# Fitting a nanobody to a DUF4304 protein

The target is a DUF4304 domain-containing protein from Bacillota, possibly one domain of a longer chain. The site is a patch of strands, loops and helices mixing aromatic and charged side chains.

Target sequence: MEMIEFKNLCAKSFGNYGLIKRKKGYFMENDDFILSIFLQKSNFSMSYYINVGYSVKGYNMIIPDIKDETDQDFGYRIRFPYKDGTEVKYGYALKLKDFDTVEIEPYFDKAFEEWILPIFHGGKKEAISNINIHFGSPKNFLCLRKGLYEYLLEEAAK

Starting nanobody: QVQLVETGGGLVQPGGSLRLSCAASGFDFSSYHFGWARQVPGKGLEWVSYIYYDGITEYQDSVKGRFTISRDNAKSTVYLQMNSLKPEDTAVYYCATTRNPAARSPSDYSWGQGTQVTVSS

The predicted pose of the binder on its target:
Amino acid sequence: MEMIEFKNLCAKSFGNYGLIKRKKGYFMENDDFILSIFLQKSNFSMSYYINVGYSVKGYNMIIPDIKDETDQDFGYRIRFPYKDGTEVKYGYALKLKDFDTVEIEPYFDKAFEEWILPIFHGGKKEAISNINIHFGSPKNFLCLRKGLYEYLLEEAAK
Amino acid sequence: QVQLVETGGGLVQPGGSLRLSCAASGFDFSSYHFGWARQVPGKGLEWVSYIYYDGITEYQDSVKGRFTISRDNAKSTVYLQMNSLKPEDTAVYYCATTRNPAARSPSDYSWGQGTQVTVSS
């Protein structure tokens, strides 16, 4: 697919789930989180990452200028297919030329239904539990922010 | 303290093979992502291959099918197997690591000292 088709797919899909485009990202907010989604060009090829992340209210809250994925407190990348010869494998980089929008839209829906919305709507109290259910250990993301794992443990115990 | 030490560089003829190693110490190896980048004299740094903590890999198109990145968590070592080497693969190769899957710039990584690979007749 072309870049314009990909951007239109993102706007349609994320908008259907309630996110609003602001400058370079897509945003949705509740009492516990600011959910943000950023497109990031890969360093390896003409491929893109979809970075989905959460800024946690009441923790070391970042000033309301969330400019890119480095301003998120925790998050994941949406998993996409990629072609390796005749074999289809899975990874984080989406090569636009290999797929059309109809092939990719289900992977957005899968991520939103399986973990993006459940984590967002579960709030701080359920964050560790929801991350564990869908990804196993949250170790790789929650340890990027000093004290975040401990903070979320305390919130879960309330 | 994060420490990365590359070995395995050298002089090799076109069509030959080399295996680079990156020995890591001073951190929890299994939770880190690793990459190999290279710098051709007079040119910028370019990413070659990447391996996530979970073993998922990425390759620059020019090396895909010829190079293989792998990791051994028990030995705290990352490897780059380079086959079918070409003169344009001549560069200093650097190992790099981060915990941040969304790292954007060289300053978001910890770097090794580099190892020279020269492909020449």
């Amino acid at each position: 697919m072309e870049m314009i088709e990909f951007k239109n797919l993102c706007a349609k899909s994320f908008g259907n789930y309630g996110l609003i485009k602001r400058k370079k990202g897509y945003f949705m907010e509740n009492d516990d989180f600011i959910l943000s989604i950023f497109l990031q060009k890969s360093n390896f090829s003409m491929s893109y990452y979809i970075n989905v992340g959460y800024s946690v209210k009441g923790y070391n809250m970042i000033i309301p200028d969330i400019k890119d994925e480095t301003d998120q407190d925790f998050g994941y990348r949406i998993r996409f297919p990629y072609k390796d010869g005749t074999e289809v494998k899975y990874g984080y980089a989406l090569k636009l030329k290999d797929f059309d929008t109809v092939e990719i839209e289900p992977y957005f829906d899968k991520a939103f239904e399986e973990w993006i919305l459940p984590i967002f709507h579960g709030g701080k109290k359920e964050a560790i539990s929801n991350i564990n259910i869908h990804f196993g250990s949250p170790k790789n993301f929650l340890c990027l922010r000093k004290g975040l794992y401990e903070y979320l443990l305390e919130e879960a115990a309330k | 303290q994060v420490q990365l030490v590359e070995t395995g560089g050298g002089l090799v003829q076109p069509g030959g093979s080399l295996r680079l190693s990156c020995a890591a110490s001073g951190f929890d190896f299994s939770s880190y992502h690793f990459g190999w980048a290279r710098q051709v004299p007079g040119k910028g740094l370019e990413w070659v291959s990447y391996i996530y903590y979970d073993g998922i890999t990425e390759y620059q198109d020019s090396v895909k099918g010829r190079f293989t990145i792998s990791r051994d968590n028990a030995k705290s070592t990352v490897y780059l197997q380079m086959n079918s080497l070409k003169p344009e693969d001549t560069a200093v190769y650097y190992c790099a690591t981060t915990r941040n899957p969304a790292a954007r710039s060289p300053s978001d990584y910890s770097w090794g000292q580099g190892t020279q690979v020269t492909v020449s007749s």

Every structure and binding outcome here is computed, not measured. Numbering runs sequentially along each chain, without an antibody scheme. Each candidate is compared with the baseline, the best design so far. Mutated residues always belong to the nanobody, and the residues they touch to the target.

## The CDR2 edge

Ile56 rests against the target's Gly91 and Tyr92. What does I56T, a smaller, polar replacement, do? It is predicted to boost binding and becomes the baseline. Thr56 keeps only Tyr92, while the nanobody's Arg99 gains a hydrogen bond to the Cys143 backbone. That distant bond may matter more than the threonine itself.

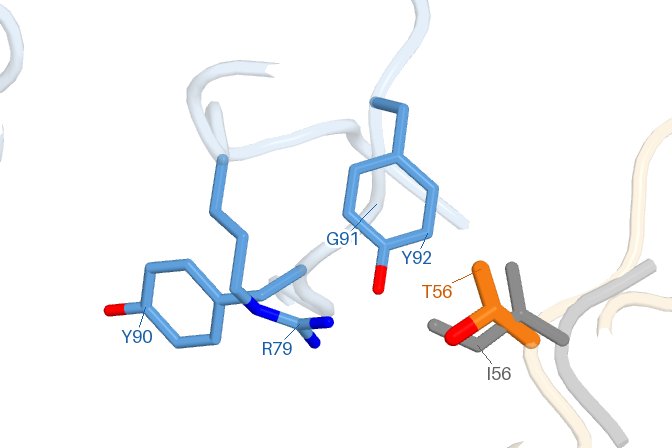
I56T near target Arg79, Gly91 and Tyr92, with the old side chain gray, the new one orange and the target blue. The close-ups each come from a single predicted structure, whose polar contacts are dashed; the text follows the consensus of the predictions, so the two can differ.

Tyr59 only grazes Phe44. Does Y59L make a difference? Predicted binding is essentially unchanged, and the baseline stays. Leucine grazes Phe44 too, suggesting that this side chain contributes little.

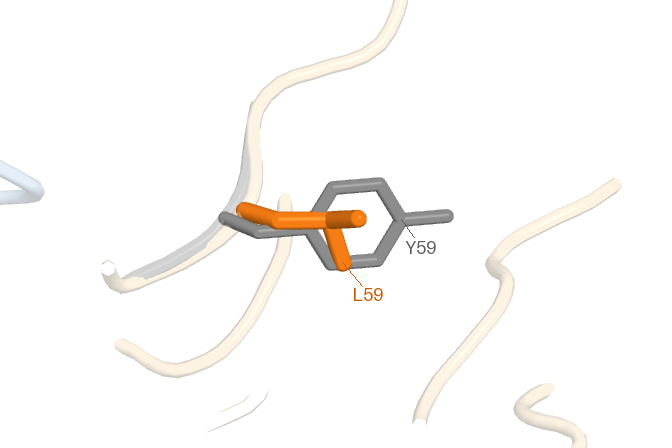
Y59L, with no target residue close enough to draw.

## Across the binding loops

Ser31 touches Asn140, Tyr52 hydrogen-bonds to Arg77 and lies against Tyr92, Tyr53 meets Tyr76 and Phe141, and Asn100 meets Leu144. How do S31R, Y52T, Y53K and N100D fare together? The predicted effect is strongly negative, with no reliable binding pose. Threonine probably cannot span Tyr52's contacts, but no single mutation can be blamed.

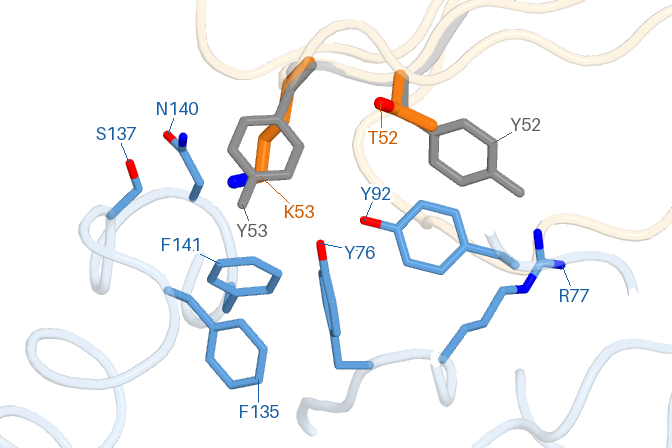
Y53K and Y52T near target Tyr76, Arg77, Tyr92 and Phe141.

Glu58 touches Phe44 and hydrogen-bonds to Tyr49, and Arg104 forms salt bridges with Asp68 and Glu69. What if E58V and R104M join Y59F and N100I, at the Phe44 and Leu144 contacts? This candidate is expected to reduce affinity sharply, and its placement is uncertain. Hydrophobic side chains cannot make those polar bonds, a plausible cause.

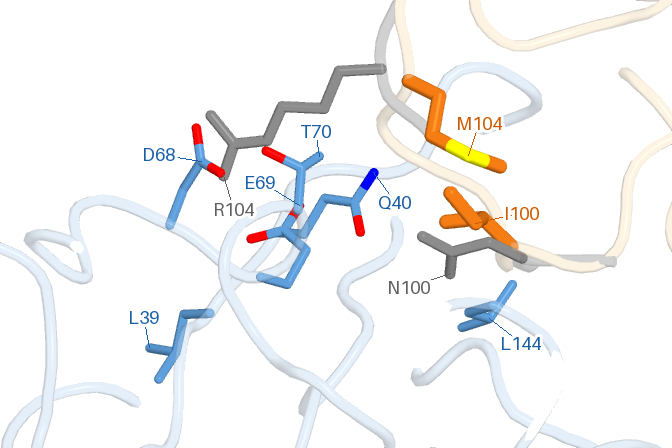
R104M and N100I near target Asp68, Glu69 and Leu144.

Next, S31G, T56D, A102P and R104H alter the residues touching Asn140, Tyr92, Glu69 and the Asp68–Glu69 pair, respectively. What follows? The set is predicted to diminish binding greatly, leaving no trustworthy pose. Histidine is shorter than arginine and mostly uncharged, and proline constrains the backbone, so either could unsettle CDR3.

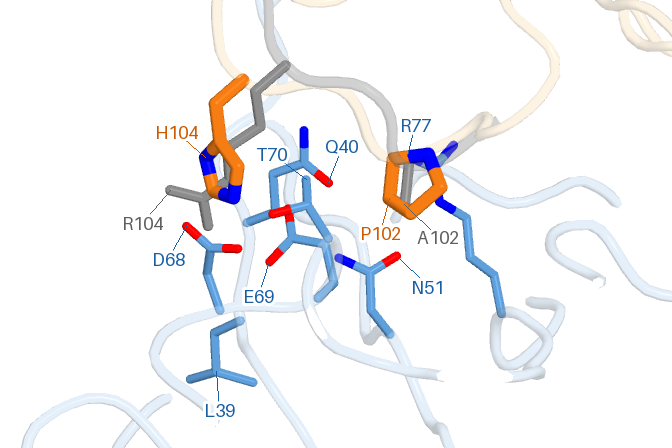
R104H and A102P near target Gln40, Asp68 and Glu69.

Pro101 hydrogen-bonds through its backbone to Arg77. What comes of P101W alongside Y53R, N100G and R104F, which replace the partners of Tyr76 and Phe141, Leu144, and the acidic pair? The predicted effect is negative, and the nanobody shifts. Trp101 lies against Asn51, Glu69, Tyr76 and neighbors, Phe104 moves to Phe44 and Tyr49, and Gly100 just brushes Leu142. Arg53 bonds to the backbone of Lys139, Phe141 and Leu142. These gains apparently fail to repay the lost salt bridges and Arg77 bond.

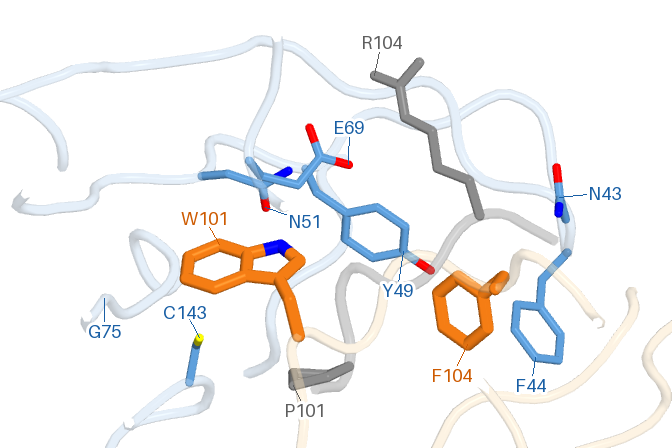
P101W and R104F near target Phe44, Tyr49, Asn51 and Glu69.

## CDR2 and its neighbors

Tyr50 sits against Phe44. What happens when Y50F removes its hydroxyl? The mutation is expected to enhance affinity and joins the baseline. Phe50 keeps the contact, and a plain ring may suit this hydrophobic partner better. Elsewhere, the nanobody's Asn100 gains Cys143, while its Ser31 loses Asn140, Tyr53 loses Phe141 and Arg99 loses its Cys143 bond, so the contacts alone do not explain the gain.

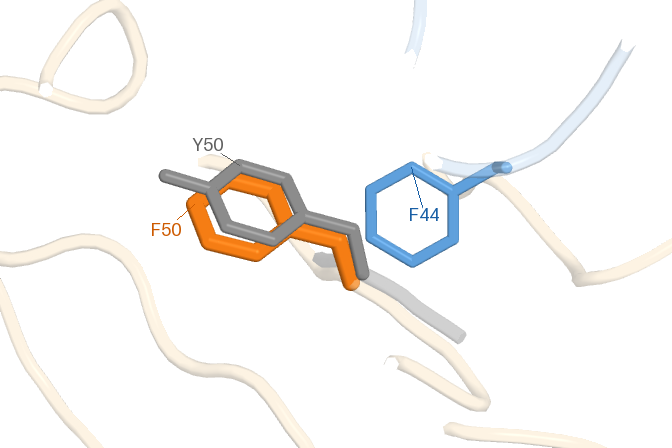
Y50F beside target Phe44.

Tyr53 now hydrogen-bonds to Tyr76 and touches Asn140, and Thr56 bonds to Arg79 and touches Tyr92. Tyr59 skims Phe44, while Ala103 has no steady partner. What do Y53K, T56I, Y59N and A103I do together? They are predicted to boost binding, and all four carry forward.

Lys53 hydrogen-bonds to the backbone of Lys139 and Phe141, and Ile56 again covers Gly91 and Tyr92. Asn59 skims Phe44, and Ile103 brushes Gln40 and Thr70. The nanobody's Arg99 gains a bond to the Leu144 backbone, while its Asp54 loses a salt bridge to Arg79. Lysine's amine suits backbone carbonyls, but it cannot take sole credit, and it also appeared in a much poorer candidate.

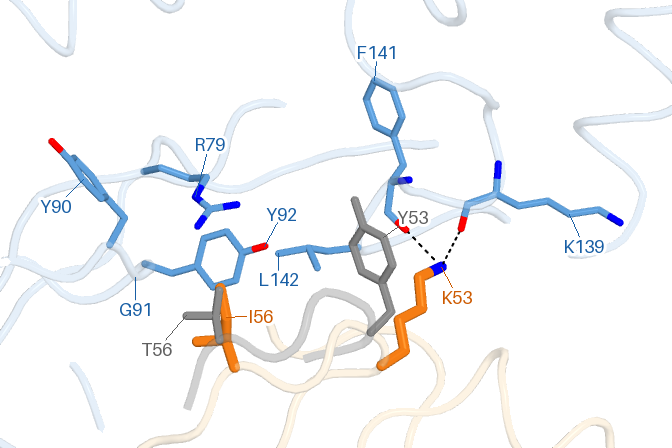
Y53K and T56I near target Gly91, Tyr92, Lys139 and Phe141.

## CDR3 and the Glu69 helix

Arg104 lies against Gln40 and forms a salt bridge with Glu69. How does R104I compare? It is expected to reduce affinity. Isoleucine makes only glancing contact with Gln40 and Asn43, and the nanobody's Lys64 ends up near the like-charged target Lys95. The missing salt bridge is the likeliest cause.

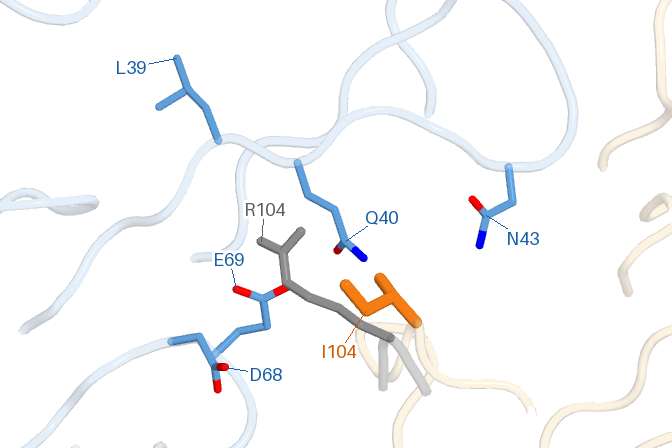
R104I near target Gln40, Asn43 and Glu69.

What about R104W, a large ring at the same Gln40 and Glu69 contact? Its predicted effect is negative. Trp104 rests against Gln40, Asn43 and Phe44, while the nanobody's Trp47 loses Asn43. Together, these two candidates suggest that bulk is no substitute for positive charge here.

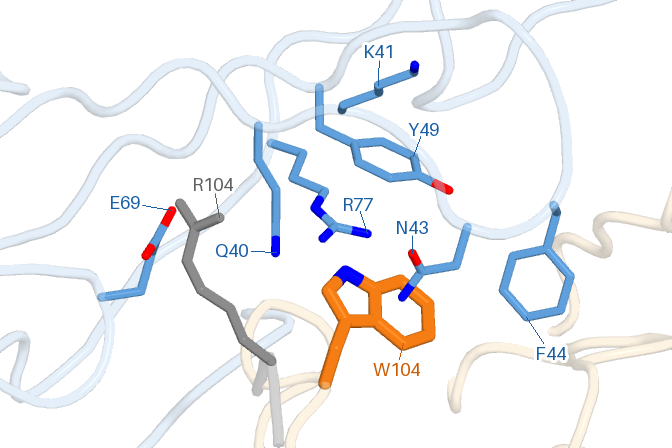
R104W near target Gln40, Asn43, Phe44 and Glu69.

## The Tyr49, Tyr92 and Leu142 contacts

Asp54 hydrogen-bonds to Tyr92, Glu58 to Tyr49, and the Ala102 backbone to Gln40, while Asn59 grazes Phe44. Where do D54Q, E58Y, N59L and A102W lead? They are predicted to diminish binding severely, and the nanobody lands on another surface. There Gln54 meets the target's Asp31, Tyr58 and Leu59 lie by Met61, and Trp102 sits among Arg22, Phe27 and Ile34. The original site may lack room for the larger side chains.

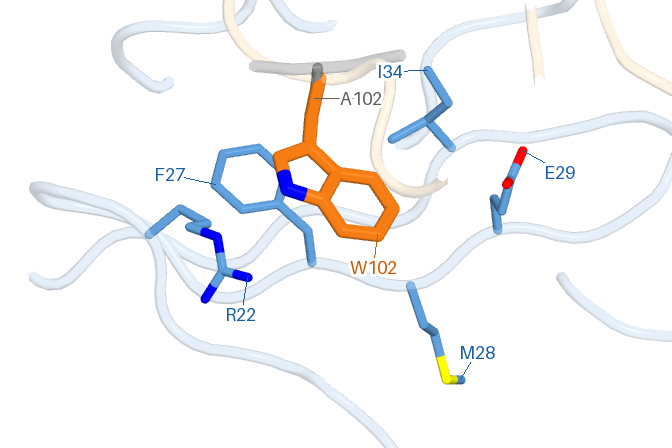
A102W near target Arg22, Phe27, Met28, Glu29 and Ile34.

Tyr52 bonds to Arg77 and touches Tyr92 and Leu142, Asp54 bonds to Tyr92, and Arg99 bonds to the Leu144 backbone beside Lys146. Tyr32 has no steady partner. What do Y32D, Y52L, D54E and R99L bring? Expected affinity falls steeply, and no dependable pose emerges. Leucine side chains cannot hydrogen-bond, which may be costly at both 52 and 99.

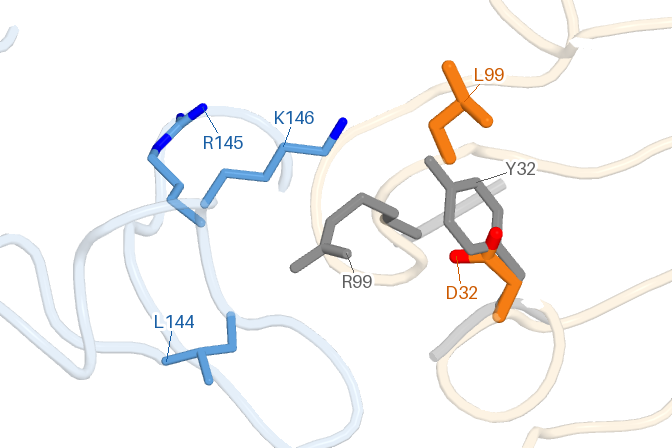
R99L and Y32D near target Leu144, Arg145 and Lys146.

His33 lies against Leu142 and hydrogen-bonds to its backbone. What is the effect of H33R alone? The predicted effect is strongly negative, with no convincing pose. Arginine may be too long for this spot, or be repelled by the target's nearby Arg77.

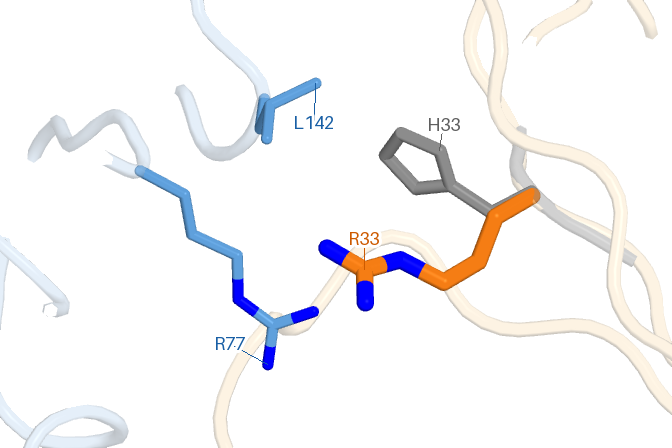
H33R near target Arg77 and Leu142.

Phe50 touches Phe44, Ile56 covers Gly91 and Tyr92, Arg99 holds the Leu144 backbone, and Ile103 brushes Gln40 and Thr70. How about F50R, I56L, R99Q and I103R? The combination is predicted to diminish binding greatly and yields no settled pose. Placing a charge against Phe44 is one suspect among four.

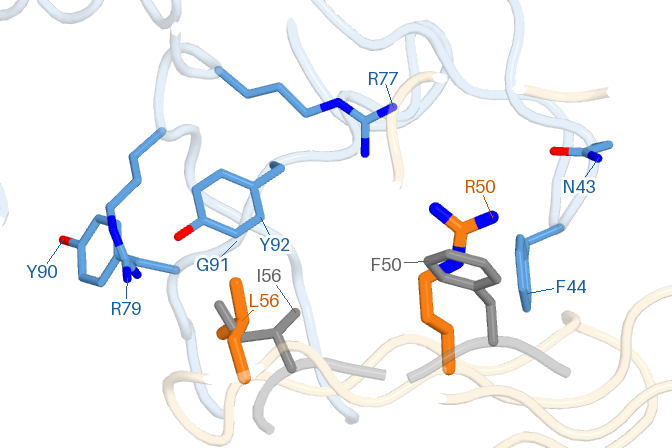
I56L and F50R near target Phe44, Arg77, Gly91 and Tyr92.

Y52F, D54G, R99S and N100S trim the side chains that meet Arg77, Tyr92, Leu144 and Cys143, respectively. What results? Expected affinity drops sharply, and the pose is unresolved. Unlike the earlier tyrosine at 50, Tyr52 makes a hydrogen bond, so its hydroxyl may matter, though the other mutations blur that inference.

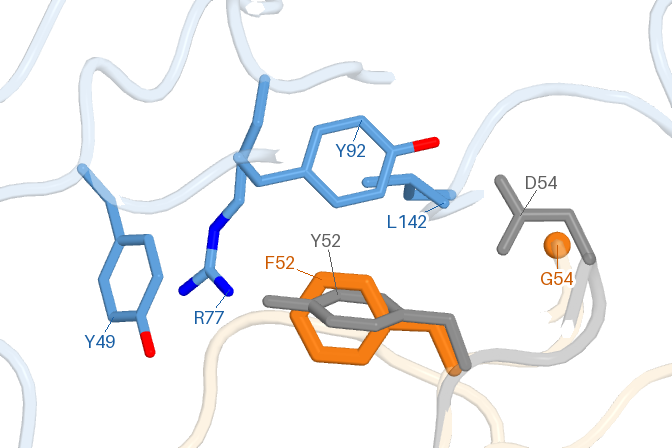
Y52F and D54G near target Tyr49, Arg77, Tyr92 and Leu142.

Asn100 sits against Cys143. What does N100R do by itself? It is expected to reduce affinity substantially. Arg100 scarcely reaches Leu144, and although the nanobody's Arg104 picks up Asp68, its Ala102 loses the backbone bond to Gln40. The long side chain probably disturbs the seating of CDR3.

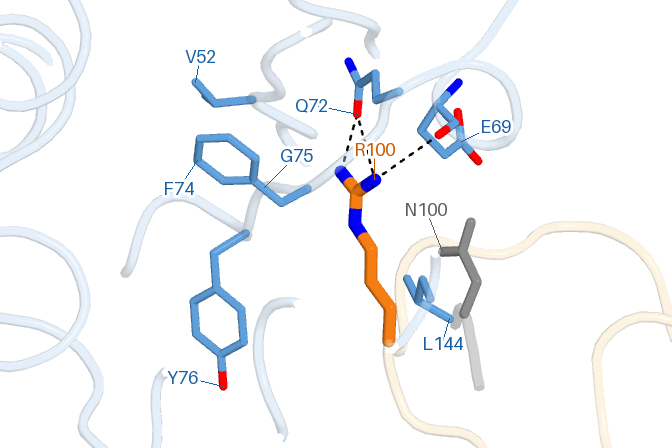
N100R near target Glu69, Tyr76 and Leu144.

## The whole interface

The best design carries Y50F, Y53K, Y59N and A103I, with position 56 back at isoleucine. Its interface is confidently modelled, and it is predicted to bind far better than the start.

Final nanobody: QVQLVETGGGLVQPGGSLRLSCAASGFDFSSYHFGWARQVPGKGLEWVSFIYKDGITENQDSVKGRFTISRDNAKSTVYLQMNSLKPEDTAVYYCATTRNPAIRSPSDYSWGQGTQVTVSS

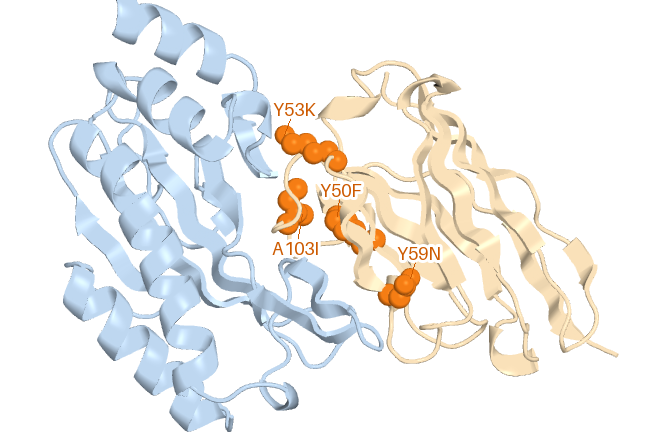
The final complex, with the target pale blue, the nanobody pale orange and the changed side chains as orange spheres.

The predictions favor a plain aromatic ring at nanobody position 50 against target Phe44, a positive Arg104 opposite Glu69, and the compact His33 and Asn100 beside Leu142 and Cys143. Single mutations support each of these choices.

With less direct evidence, they favor Lys53 and Arg99 bonding to the target backbone between Lys139 and Leu144, and Tyr52, Asp54 and Glu58 bonding to Arg77, Tyr92 and Tyr49. Small residues at 101 and 102 may let the CDR3 backbone reach Arg77 and Gln40. Positions 56 and 59 appear more tolerant. The predictions argue against arginine at 33 or 100, hydrophobic replacements at 104, and stripping out several polar contacts at once.